The target is a bacterial Ltp family lipoprotein.

Target sequence: MTGFSRDGLIDQLSSPYGDGYDRDDATVAVDSLSVDWNEQAVRSARQYLEMSGFSCRGLIEQLSSDFGEKFTRSQATYGARQAGAC

Starting binder sequence: SLEKVKTILKEAAKFPKKMKDLAKVKKELEKKGKLIDAQAVQNVINFMENVYQNVKGGVLDDRIYKKVLFLVSLYDKIMMRAAQ

Here is the predicted structure of the unmutated complex.
Amino acid sequence: MTGFSRDGLIDQLSSPYGDGYDRDDATVAVDSLSVDWNEQAVRSARQYLEMSGFSCRGLIEQLSSDFGEKFTRSQATYGARQAGAC
Amino acid sequence: SLEKVKTILKEAAKFPKKMKDLAKVKKELEKKGKLIDAQAVQNVINFMENVYQNVKGGVLDDRIYKKVLFLVSLYDKIMMRAAQ
Repeated sequence: MTGFSRDGLIDQLSSPYGDGYDRDDATVAVDSLSVDWNEQAVRSARQYLEMSGFSCRGLIEQLSSDFGEKFTRSQATYGARQAGAC
Repeated sequence: SLEKVKTILKEAAKFPKKMKDLAKVKKELEKKGKLIDAQAVQNVINFMENVYQNVKGGVLDDRIYKKVLFLVSLYDKIMMRAAQ
């Protein structure tokens, strides 16, 4: 399993094509976890670079986009830097 | 393995339609002025096109297999979010 963001996990749990939880319940559940979201962003960045070439800026955009991985921009920047794209 | 090759061919055959679906999502995002999101979708289209051309060229190894599976997951994620 690759890294996933807080907001991405909430989406997966609350999607009718996922687990179908009420969104407020999914939010409470995800916020109760002890997760290092920066380390999740590093894992995601490394996967993207393994699979396709990305510039520093392009990877940050991919990791932080609402149609990408939904990391915060700070988390995406940290992940891209630690993965070596920046 | 034979099962990985079967999966590559089966999923890649769906890529032309999936790229059309993604292009529609990109267009809708551009109309809403969400240009960074539209670029994230375009990146997936470009990635899918590259893998599709490799498969058509007979590249059917484990690296391509992993890329095909990753692209399917990225497509599903984008379409899920477009439906919200």

All structures and binding effects described here are computed predictions, and none has been measured.

## Design 1: L29K/V41W/L74V

In the starting binder, our first reference, L29 and V41 rest against target F67, and L74 against target Y48. With L29K/V41W/L74V, predicted binding is far weaker. The binder can no longer be placed reliably, so there are no new contacts to read. A charge and a bulky ring may both disrupt the nonpolar seat for target F67, but the edits cannot be separated.

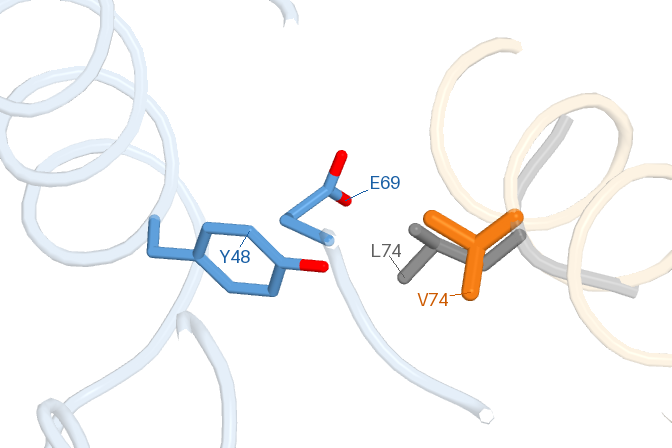
L74V near target Y48 and E69, with the variant laid onto the reference pose, the old side chain gray, the new one orange and target residues blue. Each close-up shows one of several predicted models, with close polar atoms joined by dashes; the text follows the consensus of the predictions, so the two can differ.

## Design 2: A40T/Q53E

Binder A40 makes a backbone hydrogen bond with target Q62, while Q53, further along helix 2, has no lasting contact. A40T/Q53E is predicted to strengthen binding and becomes the reference. T40 keeps that bond, lies against target Q62 and S65, and hydrogen bonds to S65. Binder F47 also picks up target Y48 and F54, and binder L71 reaches target M51. The fuller packing may help, though E53 could contribute without touching the target.

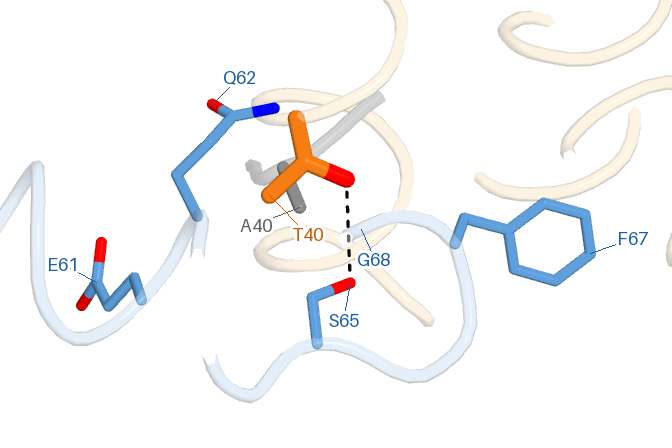
A40T among target E61, Q62, S65, F67 and G68.

## Design 3: D37K/A83V

Binder D37 hydrogen bonds to target S65 and the backbone of D66, despite the neighboring negative charge, and binder A83 touches target Y17. Computed binding goes down with D37K/A83V, and the pair is dropped. K37 forms a salt bridge with target D66 but gives up the hydrogen bonds, while V83 still meets Y17. Those bonds seem to be worth more than matching the charges.

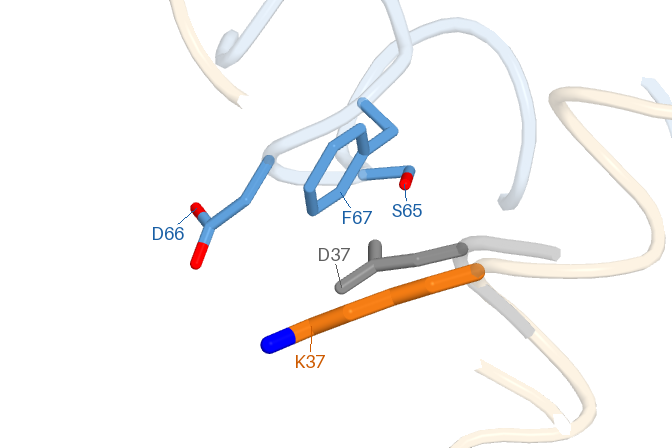
D37K beside target S65, D66 and F67.

## Design 4: F47Y/V51A/L71F

Binder F47 covers target Y48, M51, S52 and F54. The same methionine is touched by binder L71 and grazed by binder V51. The predicted effect of F47Y/V51A/L71F is negative, so the reference stands. F71 stays on target M51, but A51 loses it, and Y47 retains only S52 and F54. Thinner coverage of the hydrophobic Y48 and M51 patch is one plausible cause.

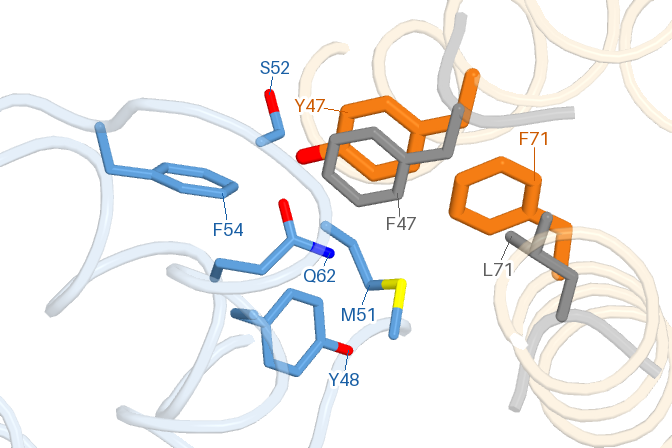
F47Y and L71F with target Y48, M51, S52 and F54.

## Design 5: T7I/F47M

T7I/F47M replaces the same ring over target Y48, M51, S52 and F54, along with a helix 1 threonine that has no steady target contact. Predicted binding is stronger, and both edits are carried forward. M47 holds target Y48 and M51, the residues tyrosine let go, and binder D37 gains a hydrogen bond to the backbone of target F67. A flexible nonpolar chain may settle better on this patch, although I7 could also act through the binder's fold.

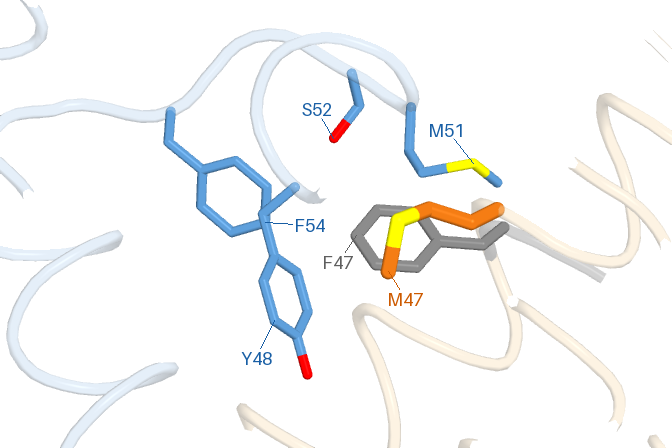
F47M next to target Y48, M51, S52 and F54.

## Design 6: T40A/N54E

Binder T40 now leans on target Q62 and makes a backbone hydrogen bond with it, while binder N54 has no stable partner on the target. T40A/N54E leaves computed binding about the same and is not kept. A40 preserves the backbone bond, which suggests that the threonine side chain is dispensable here.

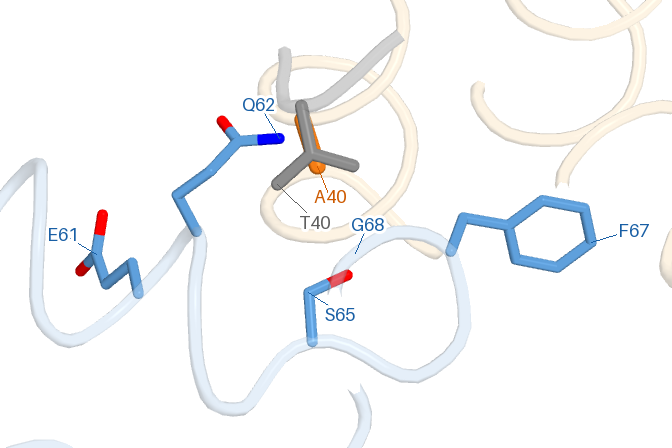
T40A with target E61, Q62, S65, F67 and G68.

## Design 7: L29M/T40N/K67V

Binder L29, T40 and K67, one on each helix, contact target F67, Q62 and M51 respectively. L29M/T40N/K67V is predicted to weaken binding greatly and is discarded. No dependable pose emerges, so contacts cannot explain the loss or assign it to one edit.

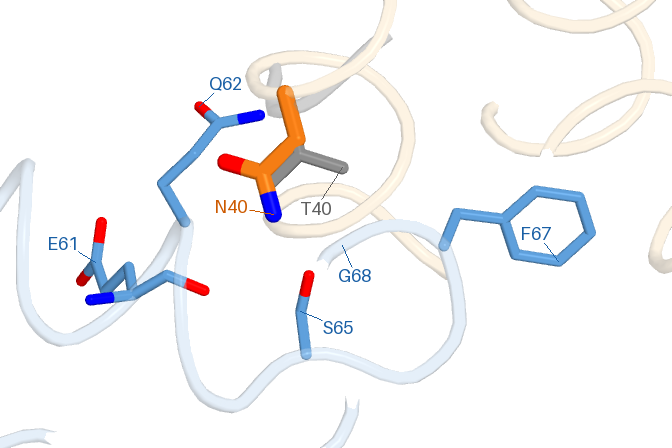
T40N near target Q62, S65 and F67, with the variant laid onto the reference pose.

## Design 8: K77W/A83F

On helix 3, binder K77 forms a salt bridge with target E69, and A83 sits against target Y17. With K77W/A83F, computed binding goes down sharply, and the reference is retained. W77 spreads over target G8, D11 and Q12 and hydrogen bonds to the G68 backbone, but the salt bridge is gone and F83 leaves Y17. The new aromatic surface apparently cannot repay those losses.

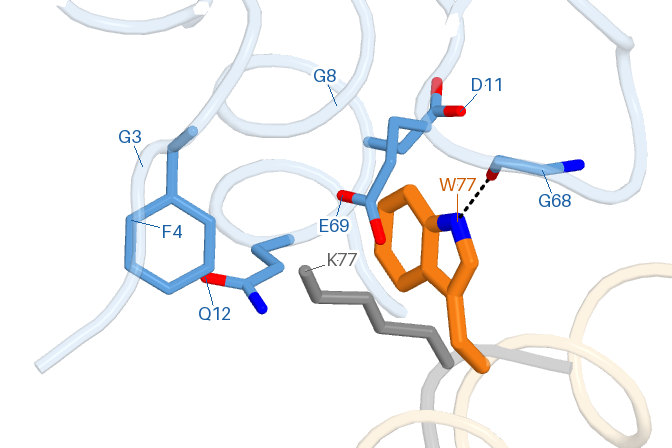
K77W among target G8, D11, Q12, G68 and E69.

## Design 9: L74I/R81I/A82P

Binder R81 hydrogen bonds to the backbone of target D66 and G68 and lies along F67 and K70. Binder L74 touches target Y48, and A82 just brushes target F67. Predicted binding is much weaker for L74I/R81I/A82P, which is set aside. I74 keeps Y48, but I81 retains only F67, and binder D37 also loses its bonds to the target backbone. Releasing this loop is a likely cause, and proline may distort the end of helix 3 as well.

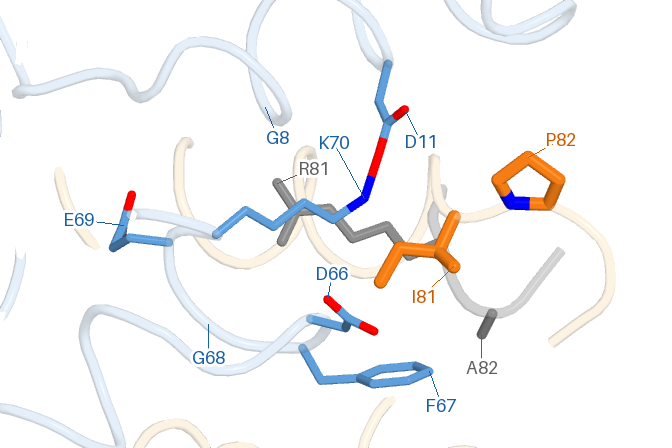
R81I and A82P by target D11 and the loop from D66 to K70.

## Design 10: F70L/L71D

Binder F70 spans target T2, Q47, Y48 and M51, with its neighbor L71 also on M51. F70L/L71D has a strongly negative predicted effect and goes no further. L70 reaches only target Q47 and M51, and D71 hardly meets M51. The smaller side chain covers less surface, and a carboxylate is probably costly beside a nonpolar patch.

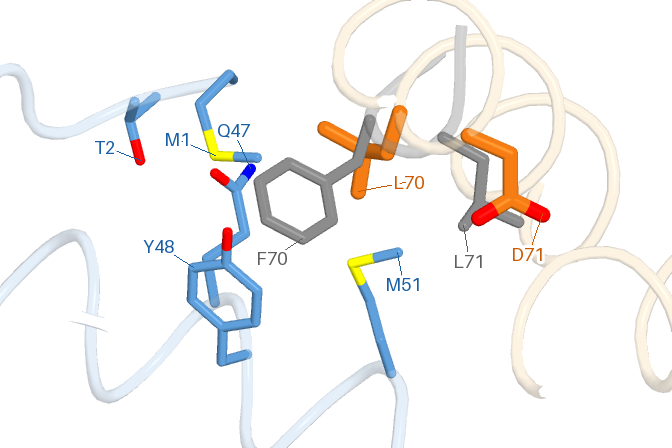
F70L and L71D with target T2, Q47, Y48 and M51.

## Design 11: F70L/L71I

F70L/L71I again removes the ring over target T2, Q47, Y48 and M51, this time exchanging the adjacent leucine on M51 for isoleucine. Computed binding goes down, though less than in design 10, and the reference holds. I71 maintains the M51 contact, while L70 again misses T2 and Y48. Since the two designs differ only at binder position 71, the predictions prefer isoleucine to aspartate there. The remaining deficit probably reflects the missing ring.

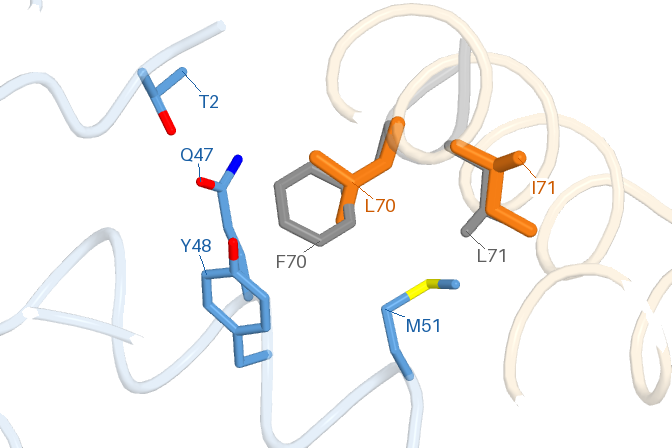
F70L and L71I with target T2, Q47, Y48 and M51.

## Design 12: N43H/K67F

Binder N43 hydrogen bonds to target Q62, and binder K67 lies across target M51. N43H/K67F is predicted to weaken binding substantially, so neither edit stays. H43 touches target F54 but drops the Q62 bond. The new phenylalanine meets target E50 and M51, and binder K66 gains a salt bridge with E50. Losing the amide's hydrogen bond may outweigh these additions, though either edit could be responsible.

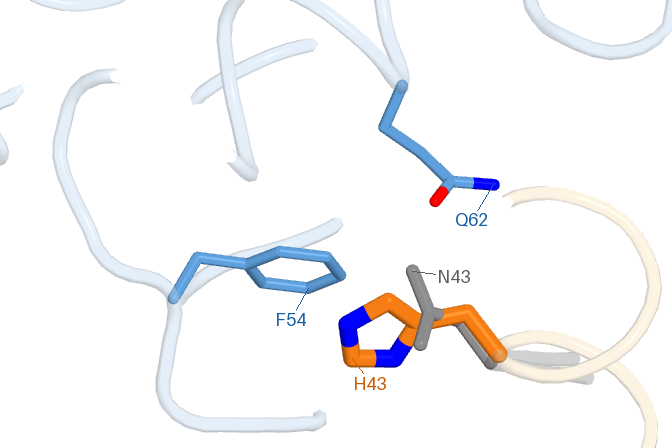
N43H beside target F54 and Q62.

## Design 13: R81W/A82L

R81W/A82L replaces the arginine that bonds to the backbone of target D66 and G68, and the alanine that skims target F67. Predicted binding is far weaker, leaving the reference in place. W81 contacts target D11, D66, F67, G68 and K70 without making those hydrogen bonds, and L82 still only skims F67. Bulk seems a poor substitute for a guanidinium group, which can donate to several backbone carbonyls at once.

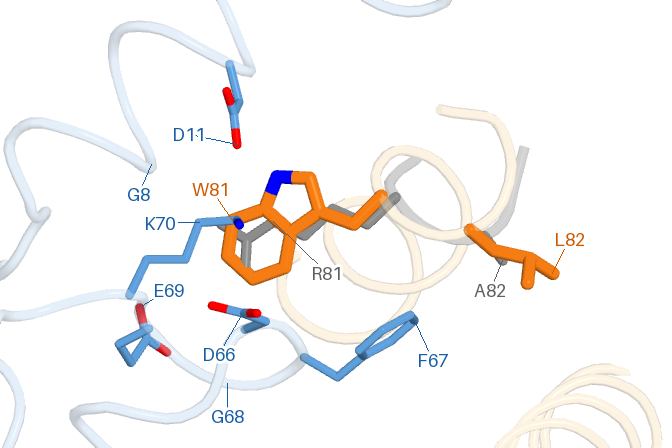
R81W and A82L by target D11 and the loop from D66 to K70.

## Design 14: V44M/R81V

Binder V44 makes only glancing contact with target Q62, whereas R81 grips the target loop at D66 and G68. Computed binding goes down steeply with V44M/R81V, and the pair is dropped. M44 finds no steady partner, V81 keeps only target F67, and the backbone hydrogen bonds involving binder D37 and A40 disappear. Each arginine replacement so far has companion edits, but their shared loss of loop bonds points toward R81.

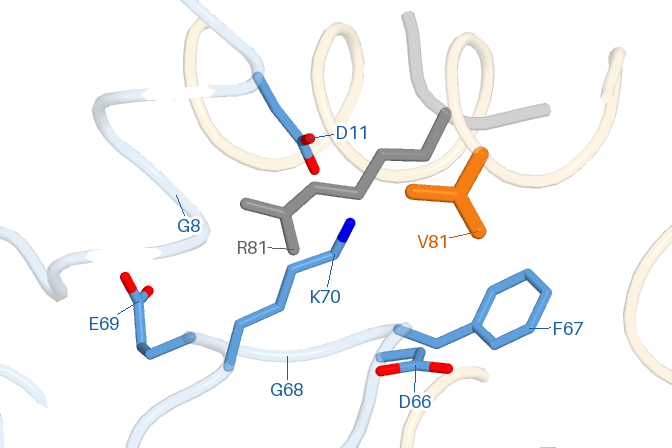
R81V near target D11, D66, F67, G68 and K70.

## Design 15: N43D/L71D/K77G

Binder N43 hydrogen bonds to target Q62, L71 rests on target M51, and K77 pairs with target E69. The predicted effect of N43D/L71D/K77G is large and negative, and nothing is kept. D43 only grazes target F54 and Q62, D71 and G77 disengage, and binder M47 shifts from target Y48 and M51 to S52 and F54. Polar and nonpolar losses probably add up, and glycine may also loosen helix 3.

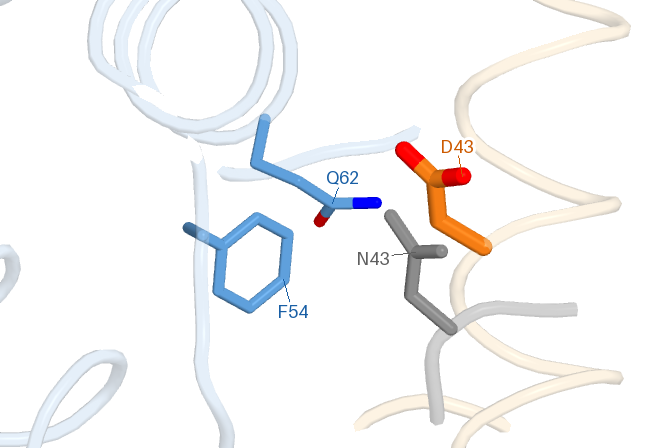
N43D beside target F54 and Q62.

## Design 16: M47G/A82Y

Binder M47 covers target Y48 and M51, and A82 scarcely reaches target F67. With M47G/A82Y, predicted binding is essentially unchanged, and the reference stays. G47 has only a trace of contact with M51, while Y82 settles against target F67 and binder N43 against target F54. Gains may be offsetting losses, or binder position 47 may matter less than its contacts suggest.

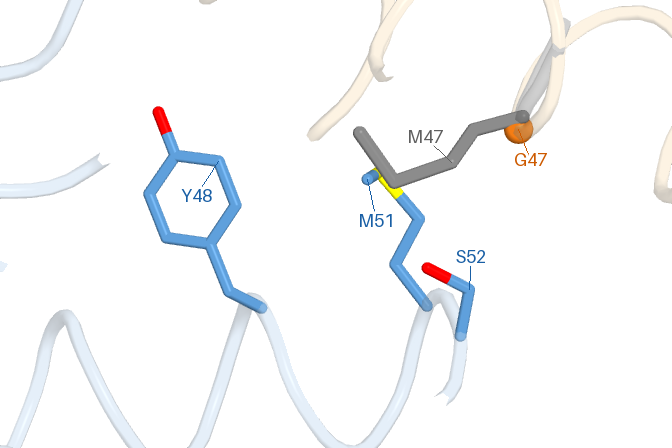
M47G next to target Y48, M51 and S52.

## Design 17: A13K/K18R/T40A

Binder A13 and K18, on helix 1, have no persistent target contact, while T40 sits against target Q62 and shares a backbone hydrogen bond with it. Computed binding goes up with A13K/K18R/T40A, making this the reference. A40 keeps the bond and binder N43 gains contact with target F54, but K13 and R18 stay off the target. The contacts explain little. Since T40A was neutral alongside N54E, the helix 1 edits may help indirectly, perhaps through added positive charge toward an acidic target.

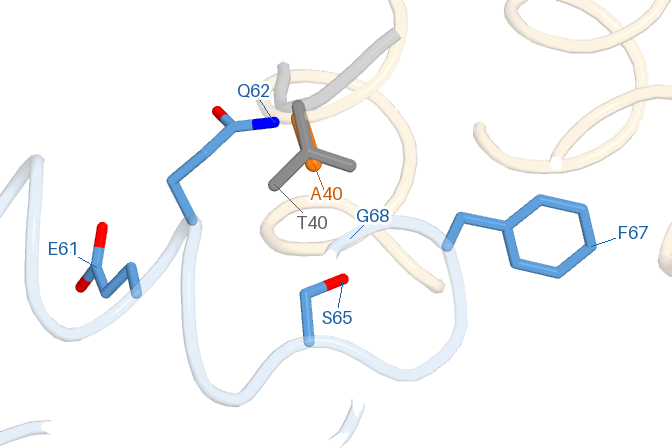
T40A among target E61, Q62, S65, F67 and G68.

## Design 18: V44S/K77N/M80N

Binder M80 lies over target D11, Q12 and S15, K77 pairs with target E69, and V44 brushes target Q62. Predicted binding is much weaker after V44S/K77N/M80N, which is not adopted. S44 still brushes Q62, but both asparagines make only marginal contact, the salt bridge is lost, and binder L74 leaves target Y48. Short polar side chains appear unable to span the gap from helix 3.

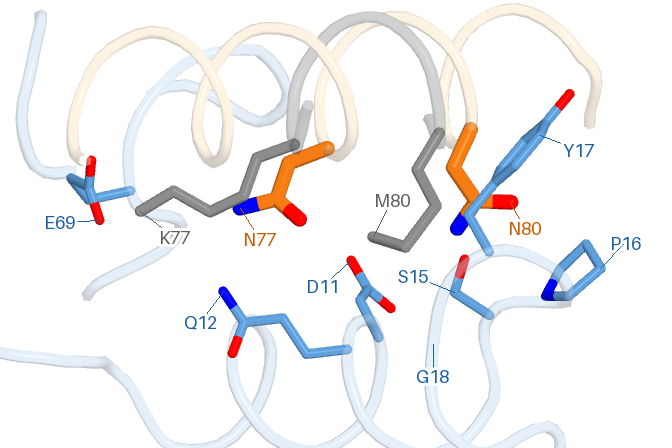
M80N and K77N with target D11, Q12, S15, P16 and E69.

## Design 19: V41L/I78E

Binder V41 and I78 meet target F67 from helices 2 and 3. V41L/I78E is predicted to weaken binding severely, and the reference remains. Both new residues still touch the ring, but binder D37 loses its hydrogen bond to target S65, and R81 its bond to the target D66 backbone. Placing a charge against phenylalanine is probably unfavorable, and the larger leucine may also nudge the loop.

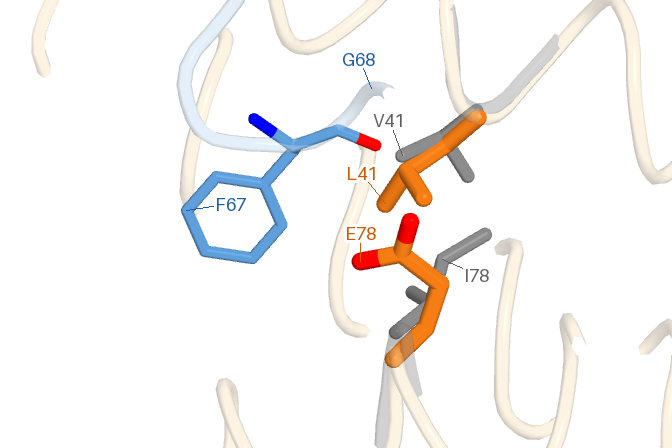
I78E and V41L around target F67 and G68.

## The final design and what the target wants

The best design overall is design 17, whose predicted binding is far stronger than that of the starting binder, with a confidently modelled interface. It carries T7I/A13K/K18R/F47M/Q53E, position 40 having returned to alanine. Of these changed residues, only M47 steadily contacts the target.

Final binder sequence: SLEKVKIILKEAKKFPKRMKDLAKVKKELEKKGKLIDAQAVQNVINMMENVYENVKGGVLDDRIYKKVLFLVSLYDKIMMRAAQ

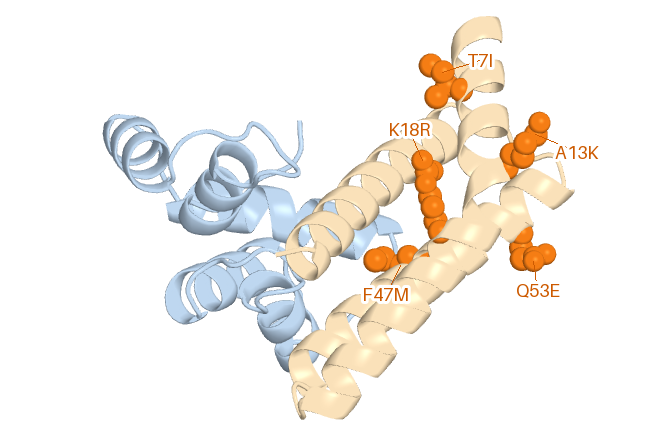
The whole final complex, with the target pale blue, the binder pale orange and side chains that differ from the start as orange spheres.

The predictions favor a binder that holds the target loop from S65 to K70 with both nonpolar packing and polar bonds. Binder V25, L29, V41 and I78 give target F67 an aliphatic seat. Around it, binder D37 hydrogen bonds to target S65 and the D66 backbone, and binder K77 pairs with target E69. Binder R81 bonds to the loop backbone and, in the final model, forms a salt bridge with target D11.

At target Y48 and M51, the predictions favor hydrophobic cover from the binder: an aromatic ring at 70, aliphatic residues at 71 and 74, and methionine at the more tolerant position 47. Near target Q62, they favor a small residue at binder position 40 and asparagine at 43, while the long side chain of binder M80 suits target D11, Q12 and S15.

They disfavor new charges in either hydrophobic patch, shortened side chains at binder positions 77, 80 and 81, and trading hydrogen bonds or salt bridges for bulky rings, even when those rings touch more of the target. Because every design combines edits, most of these preferences are inferences from the pattern across designs.